Client: The target is a bacterial thioredoxin family protein. Where does my 94-residue minibinder sit on it?

Target: MLELGSVGCVPCDMMQPVIVRLAEQYRGQMEIYFVDVKEVPGVARQFGIHGIPTQVFLDRDGKEFHRHVGFYEYDAIVAMLKKAGI

Starting binder: QSERRLLRRVFRILRRENPGFRLVARLRPINADGRRRSHLYIFEDDRGNVYLFIFRRDDDTAVLRPGNNVVRLRPDESRDQIRRLIRLLRRRLQ

Predicted structure:
């Protein structure tokens, strides 16, 4: 999972406890990275994102299988991952 | 380490064919345990294409994602096999 966001963005800050909880839940199953789009602007262009935060979910082969824009609730993420077979 | 060796080969190949190729970020996973030394490496070329290098410890493979294209790399792949795969990916980005 890639969390594409920026420090000081309110919904990005709201995502921090969500991604910490996901990190515990999915330890050894899914790696979670925070990417600051102000520090790495090419990532926003490459993924074609126009709003932050954006969550990009990659499978084992690095292929994108899901994305969400804005605040993403923990329970919604877990339900989505279960549907994806995770 | 297989990760460092594979990363070094990939970087050398891409930089030779794209002199503007550079590392722009080195990130650790938020859920890293004390034994994980893997990183997400983000590279950029002089055309603005972004490359994500993700090493998977489960099977000692790496994934290189240039744009929407993905190449799976194994530590035992030859230099020529890696070069060919990367050239095919670069053609698809153009």
């Amino acid at each position: 999972m890639l969390e594409l966001g920026s420090v000081g963005c309110v919904p990005c800050d709201m995502m921090q406890p969500v991604i910490v909880r996901l990190a515990e839940q999915y330890r050894g199953q899914m790696e979670i990275y925070f990417v600051d789009v102000k520090e790495v602007p090419g990532v926003a262009r490459q993924f074609g994102i126009h709003g932050i935060p954006t969550q990009v979910f990659l499978d084992r082969d690095g292929k994108e299988f899901h994305r969400h824009v804005g605040f993403y609730e923990y329970d919604a993420i877990v339900a989505m991952l279960k549907k994806a077979g995770i | 380490q297989s990760e460092r060796r594979l990363l070094r080969r990939v970087f050398r190949i891409l930089r030779r064919e794209n002199p503007g190729f550079r590392l722009v970020a080195r990130l650790r996973p938020i859920n890293a345990d004390g034994r994980r030394r893997s990183h997400l490496y983000i590279f950029e070329d002089d055309r603005g294409n972004v490359y994500l290098f993700i090493f998977r410890r489960d099977d000692d493979t790496a994934v290189l994602r240039p744009g929407n294209n993905v190449v799976r790399l194994r530590p035992d792949e030859s230099r020529d096999q890696i070069r060919r795969l990367i050239r095919l990916l670069r053609r698809r980005l153009q």

Consultant: The site spans the target's strand from Glu31 to Val35, helical residues including Ile19, Ala23, Arg45 and Gln46, and the loop from Arg60 to Glu64. All structures and outcomes here come from prediction, with no measurement of binding behind them.

Client: The first round is Arg56Lys, in the binder's third strand. Arg56 lies against the target's Arg60, despite their like charges.

Consultant: It scores level with the starting design, which remains the current lead. Lysine adds a hydrogen bond to Arg60's backbone but keeps the charge conflict, and the binder's Glu44 loses its salt bridge to the target's Arg45.

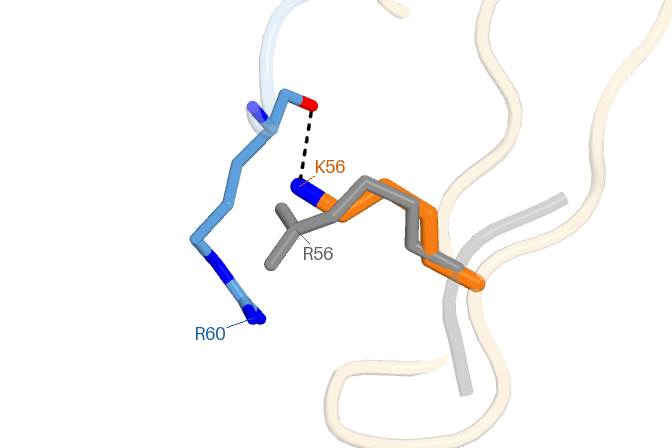
Arg56Lys beside Arg60, with the old side chain gray, the new one orange and the target blue. Each close-up shows one of several predicted models, with close polar atoms joined by dashes; the text goes by what most predictions agree on, which may be fewer bonds.

Client: Next come Ile30Val and Val70Ser. Ile30, in a loop, touches the target's Ile19 and Ile32 and pairs backbones with Ile32. Val70, in the fifth strand, meets the target's Gly62 and Lys63.

Consultant: The pair scores above the start and becomes the current lead. Val30 keeps those contacts and adds the target's Val20, Ala23 and Tyr33, while Ser70 hydrogen-bonds to the backbone of the target's Asp61. The smaller valine may settle closer, and a hydroxyl may suit that polar loop, but their contributions cannot be separated.

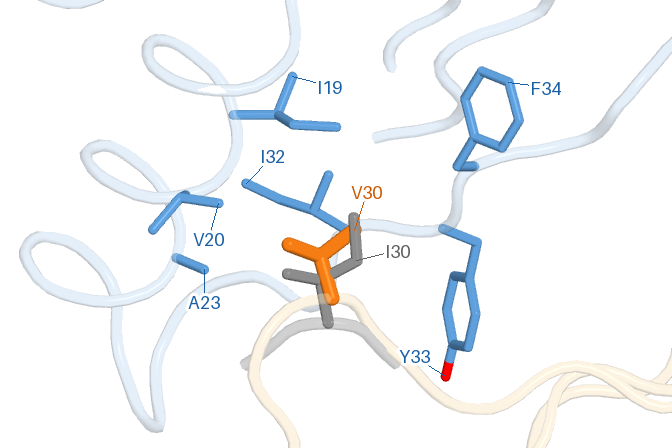
Ile30Val among the target's Ile19, Val20, Ala23, Ile32, Tyr33 and Phe34.

Client: What about Pro66Val? This fourth-strand proline has no lasting contact with the target.

Consultant: That scores above the current lead and is carried forward. Val66 only grazes the target's Gln46, so contacts explain little. Valine generally suits strands better than proline and may steady this one.

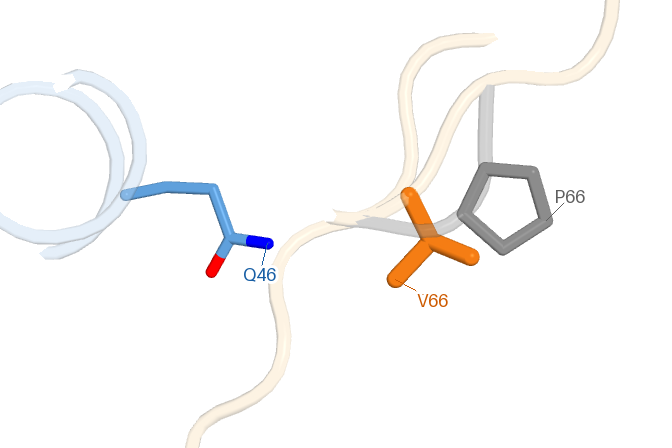
Pro66Val near the target's Gln46.

Client: And Asn68Thr, at a loop position off the interface?

Consultant: The two versions score about the same, so Asn68 stays. Threonine makes no regular target contact either.

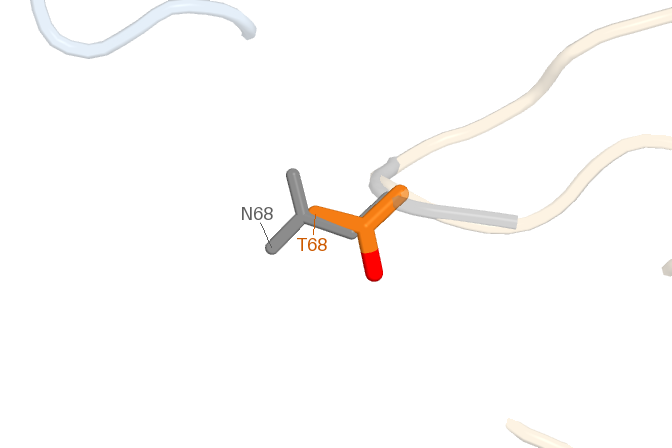
Asn68Thr, with no target residue close enough to draw.

Client: Now Ile42Leu with Val50Ala. Ile42, in the second strand, touches the target's Val40. Val50, in the third, meets the target's Gly42 and Gln46, with a backbone hydrogen bond to the latter.

Consultant: Together they score below the current lead and are dropped. Both keep their partners, though the binder's Glu44 trades its Arg45 salt bridge for a bond to the target's Gly42 backbone. Losing two beta-branched side chains may loosen the sheet, but neither change is isolated.

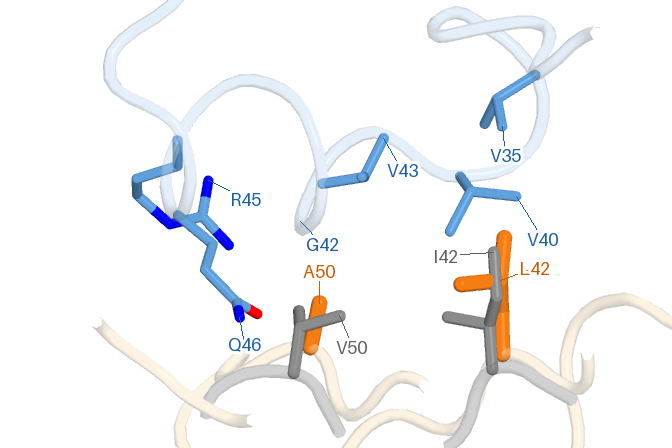
Ile42Leu and Val50Ala facing the target's Val35, Val40, Gly42 and Gln46.

Client: How does Arg28Pro fare? That loop arginine just brushes the target's Tyr33.

Consultant: It scores on a par with the current lead and is not kept. Proline brushes Tyr33 too, so this side chain seems to contribute little.

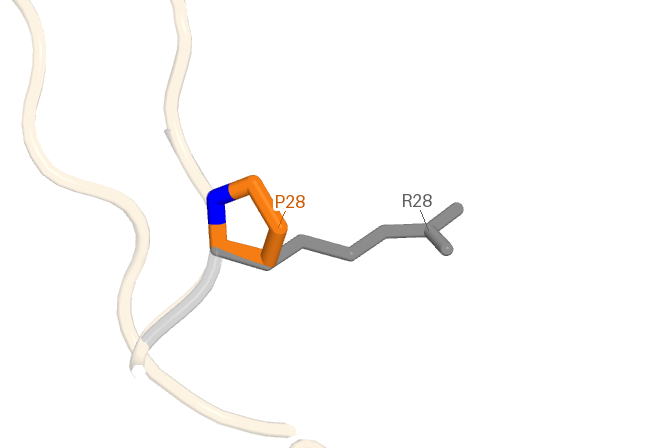
Arg28Pro, with no target residue within drawing range.

Client: Then Asp59Glu, where the loop aspartate forms a salt bridge with the target's Arg60.

Consultant: The score is essentially unchanged, and Asp59 remains. Glutamate makes the same bridge, suggesting that either length of acid can reach.

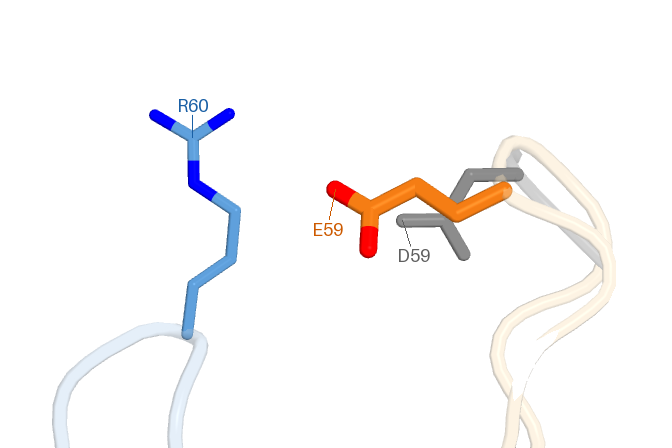
Asp59Glu beside the target's Arg60.

Client: What of Arg65Gln with Arg72Gln? Arg65, in the fourth strand, touches the target's Leu58 and hydrogen-bonds to its Gly62 backbone. Arg72, in the fifth, forms a salt bridge with the target's Asp61, close to the like-charged Arg60.

Consultant: This variant scores below the current lead, so both arginines stay. Gln65 keeps the Gly62 bond but leaves Leu58, and Gln72 offers Asp61 only a neutral hydrogen bond. Losing the charge pair is a plausible cause, though either change could contribute.

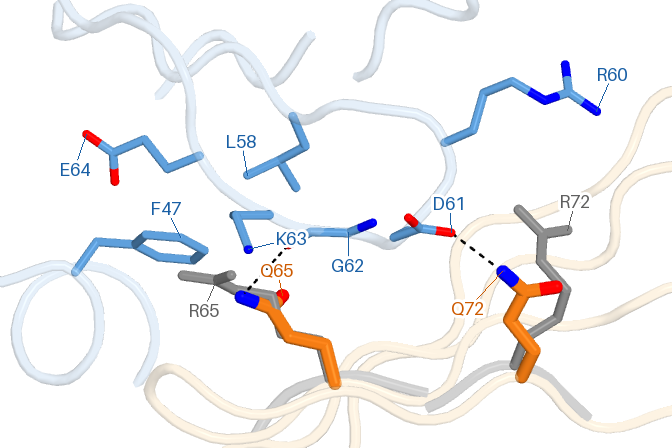
Arg65Gln and Arg72Gln near the target's Leu58, Arg60, Asp61 and Gly62.

Client: Suppose Val50Thr goes with Arg65Val. Val50 again starts against the target's Gly42 and Gln46, and Arg65 against its Leu58 and Gly62.

Consultant: They score level with the current lead and are not adopted. Thr50 preserves valine's shape and hydrogen-bonds to Gly42's backbone, while Val65 makes only glancing contacts. The binder's Gly67 gains a backbone bond to Gln46, but the Arg45 salt bridge and a bond to the target's Tyr33 disappear. Gains may offset losses, and Arg65 looks replaceable in this combination.

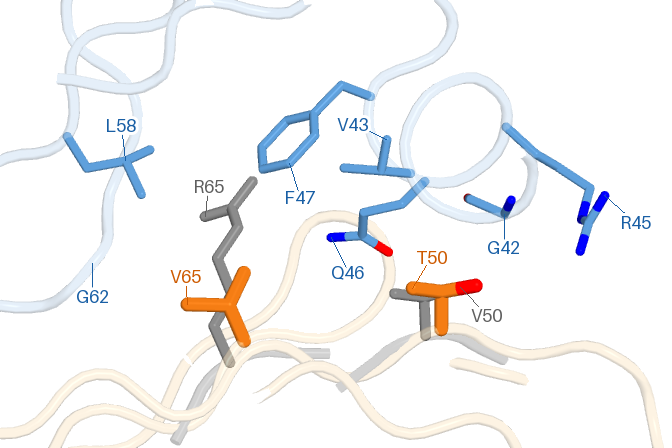
Val50Thr and Arg65Val near the target's Gly42, Gln46, Leu58 and Gly62.

Client: Next is His39Ile, in the second strand. The histidine has only slight contact with the target's Tyr33.

Consultant: Scoring above the current lead, it takes over. Ile39 hydrogen-bonds to Tyr33 through its backbone, the binder's Ser38 now bonds to Tyr33 through its side chain, and the binder's Arg37 reaches the target's Arg27. Isoleucine favors strands, so it probably helps by positioning the main chain.

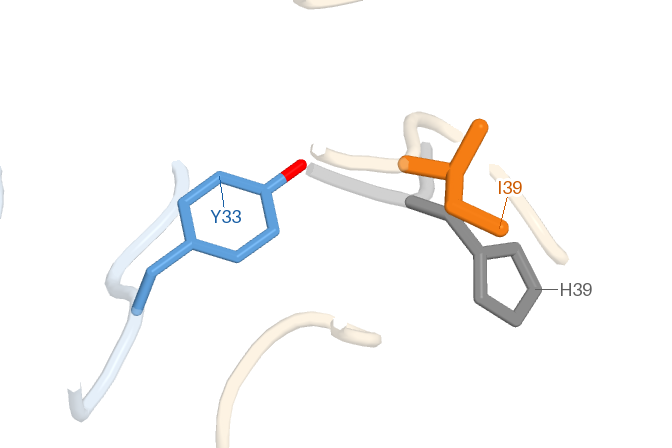
His39Ile beside the target's Tyr33.

Client: Does Arg5Glu matter? Arg5 sits in the binder's first helix, clear of the target.

Consultant: The score hardly moves, and Arg5 is retained. Glutamate also stays clear, which probably explains why reversing the charge is tolerated.

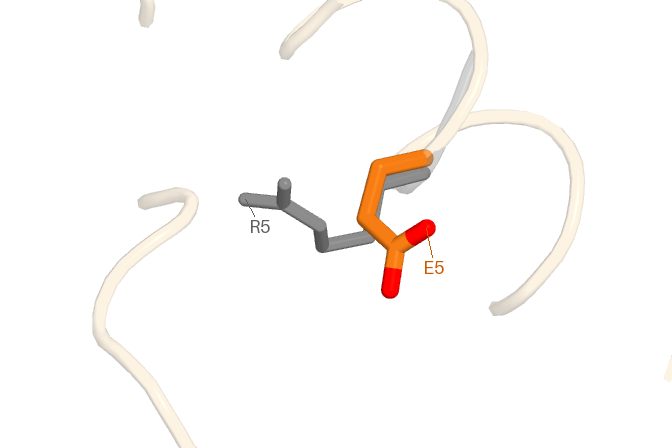
Arg5Glu, with no target residue near enough to show.

Client: Consider Arg37Glu with Arg72Tyr. Arg37, in a loop, rests against the target's like-charged Arg27, and Arg72 pairs with its Asp61.

Consultant: The combination scores below the current lead and is set aside. Glu37 forms no bridge to Arg27 and merely skims the target's Glu31, while Tyr72 skims Arg60 and Asp61. The binder's Ile39 also loses its Tyr33 bond. That loss or the missing Asp61 bridge could be responsible.

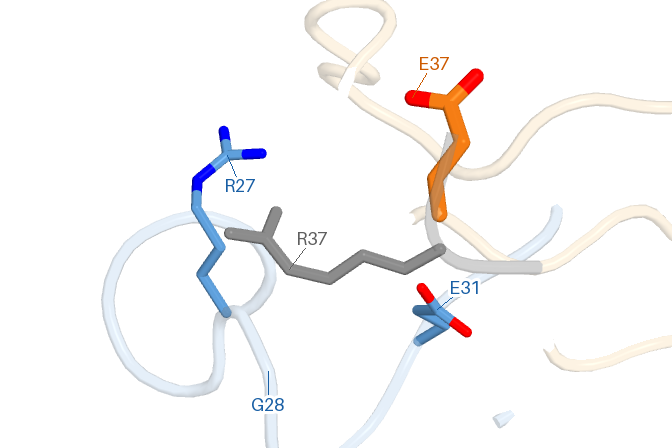
Arg37Glu near the target's Arg27, Gly28 and Glu31.

Client: And Asn49Gln? This third-strand asparagine lightly touches the target's Gln46.

Consultant: It scores much like the current lead, so Asn49 stays. The longer amide makes the same marginal contact.

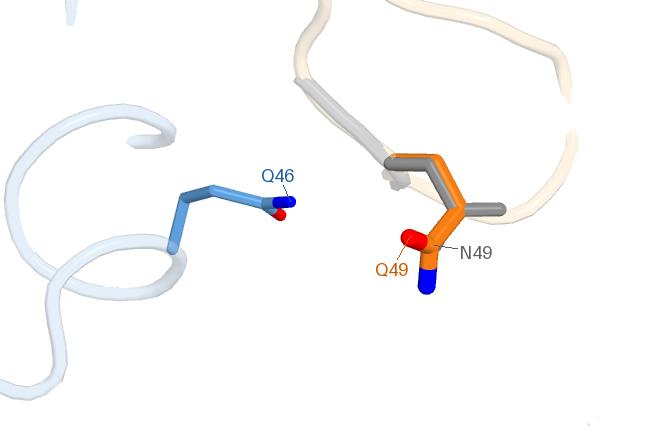
Asn49Gln near the target's Gln46.

Client: Asp59Glu returns, now in the design carrying Ile39. Asp59 still pairs with the target's Arg60.

Consultant: Again the scores are level, and the change is not kept. Glutamate preserves the bridge, and the binder's Arg72 no longer sits close to Arg60, with no evident benefit.

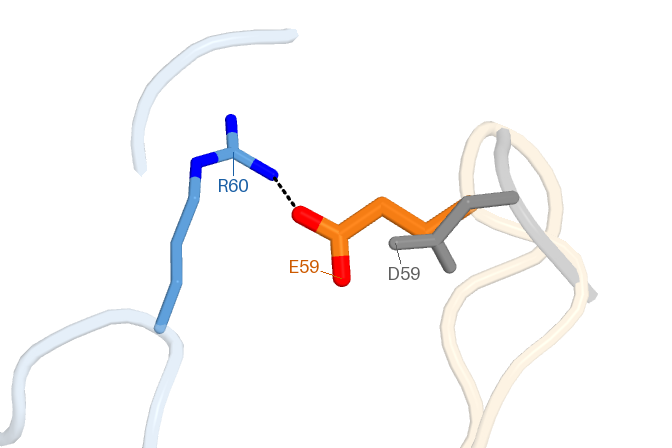
Asp59Glu with the target's Arg60.

Client: What happens with Pro29Phe? This loop proline nestles against the target's Glu31 and Tyr33.

Consultant: It scores far below the current lead and is discarded. No reliable binding arrangement is predicted, so there are no new contacts to read. Proline may fix the loop's shape for the neighboring Val30, or the aromatic ring may not fit.

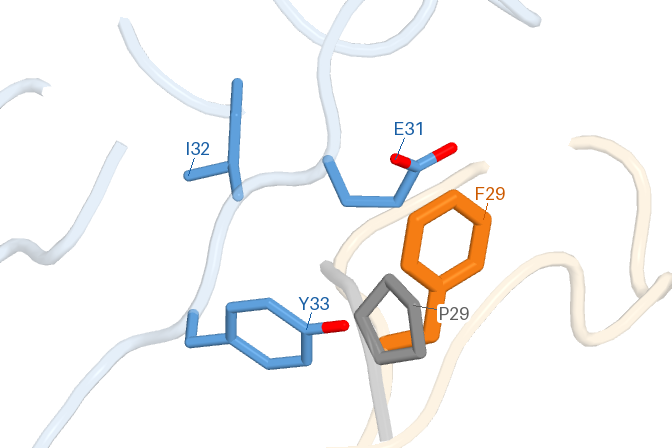
Pro29Phe by the target's Glu31, Ile32 and Tyr33.

Client: This round pairs Ile42Leu with Arg65Tyr. Ile42 now touches the target's Val35 and Val40, while Arg65 meets its Leu58 and Gly62.

Consultant: The result scores far below the current lead, which stands. Leu42 loses Val35, and Tyr65 lies against the target's Phe47 and Gly62 without the hydrogen bond. The binder's Glu44 and Gly48 both release the target's Arg45. The altered shapes may shift the sheet, but I cannot blame either alone.

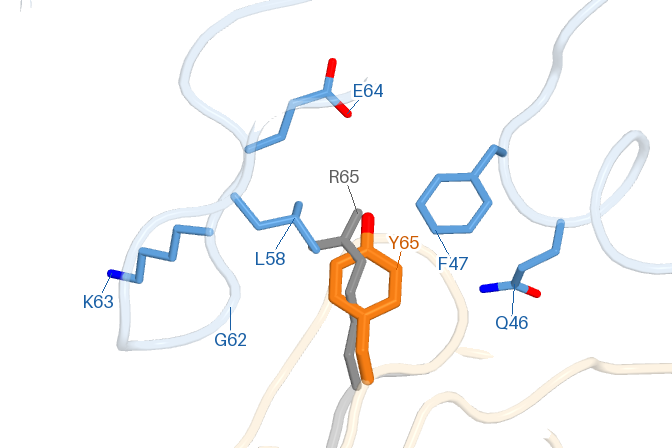
Arg65Tyr among the target's Phe47, Leu58 and Gly62.

Client: How about Arg12Ala in the first helix and Asn69Glu in the fifth strand? Neither original residue holds a target contact.

Consultant: They score even with the current lead and are left out. Both replacements remain off the interface, the likely reason little changes.

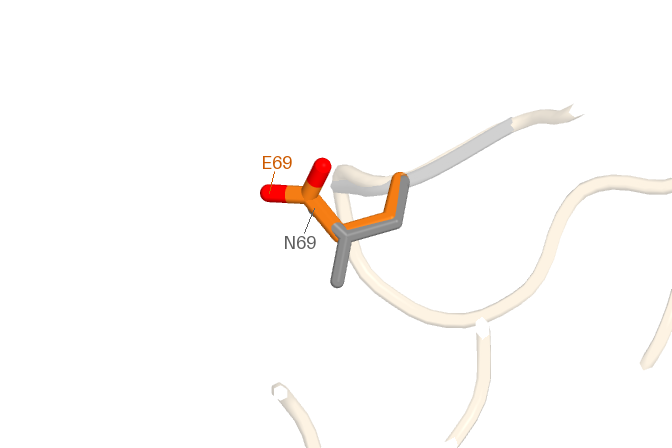
Asn69Glu, with no target residue close enough to draw.

Client: And Pro29Leu, replacing the proline that lies against the target's Glu31 and Tyr33?

Consultant: Far below the current lead is where it scores, so Pro29 stays. As with phenylalanine, the prediction finds no dependable placement. Both are larger and lack proline's backbone constraint, so bulk, flexibility or both could explain it.

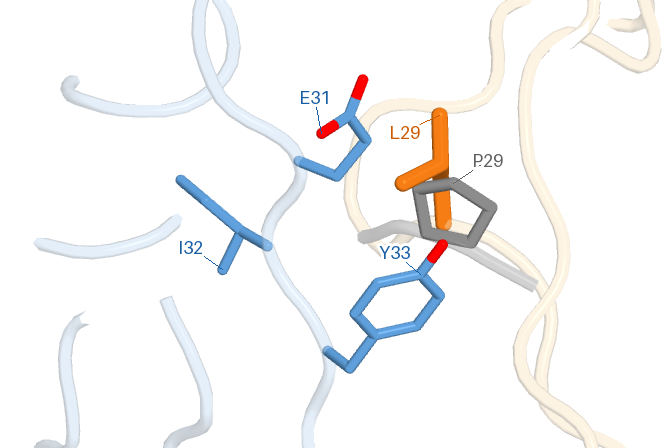
Pro29Leu by the target's Glu31, Ile32 and Tyr33.

Client: Which design is best overall?

Consultant: The one carrying Ile30Val, Val70Ser, Pro66Val and His39Ile. It scores far above the start, with a confidently predicted interface.

Final binder: QSERRLLRRVFRILRRENPGFRLVARLRPVNADGRRRSILYIFEDDRGNVYLFIFRRDDDTAVLRVGNNSVRLRPDESRDQIRRLIRLLRRRLQ

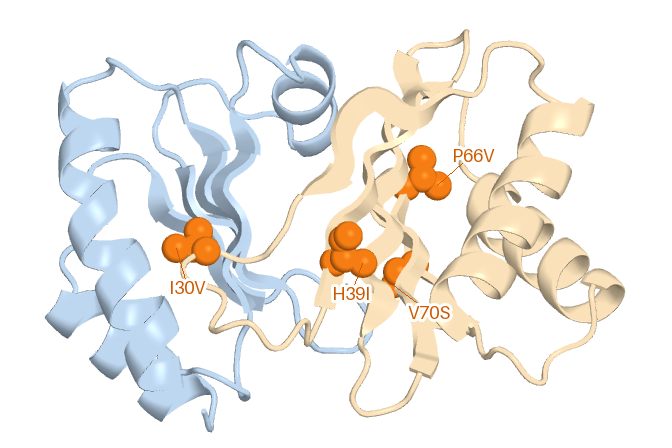
The final complex, with the target pale blue, the binder pale orange and the changed side chains as orange spheres.

Client: So what does this target want from a binder?

Consultant: Along the target's Glu31 to Val35 strand, the predictions favor the binder's Pro29, a compact hydrophobic residue at 30 that pairs backbones with Ile32, and strand-forming Ile39 bonded to Tyr33. The binder's Leu27, Leu40, Ile42 and Leu52 supply nonpolar contact with the target's Val35, Tyr33, Val40 and Phe47, though the leucines are untested. Beta-branched residues appear to suit binder positions 50 and 66, near the target's Gln46.

At the target's charged loop, the favored design has an acid at 59 for Arg60, Arg72 for Asp61, and a small polar Ser70 for Asp61's backbone. The predictions argue most clearly against bulky replacements for Pro29. They also discourage leucine at 42, tyrosine at 65, alanine at 50, glutamate at 37 and removing Arg72, although that evidence comes only from paired changes.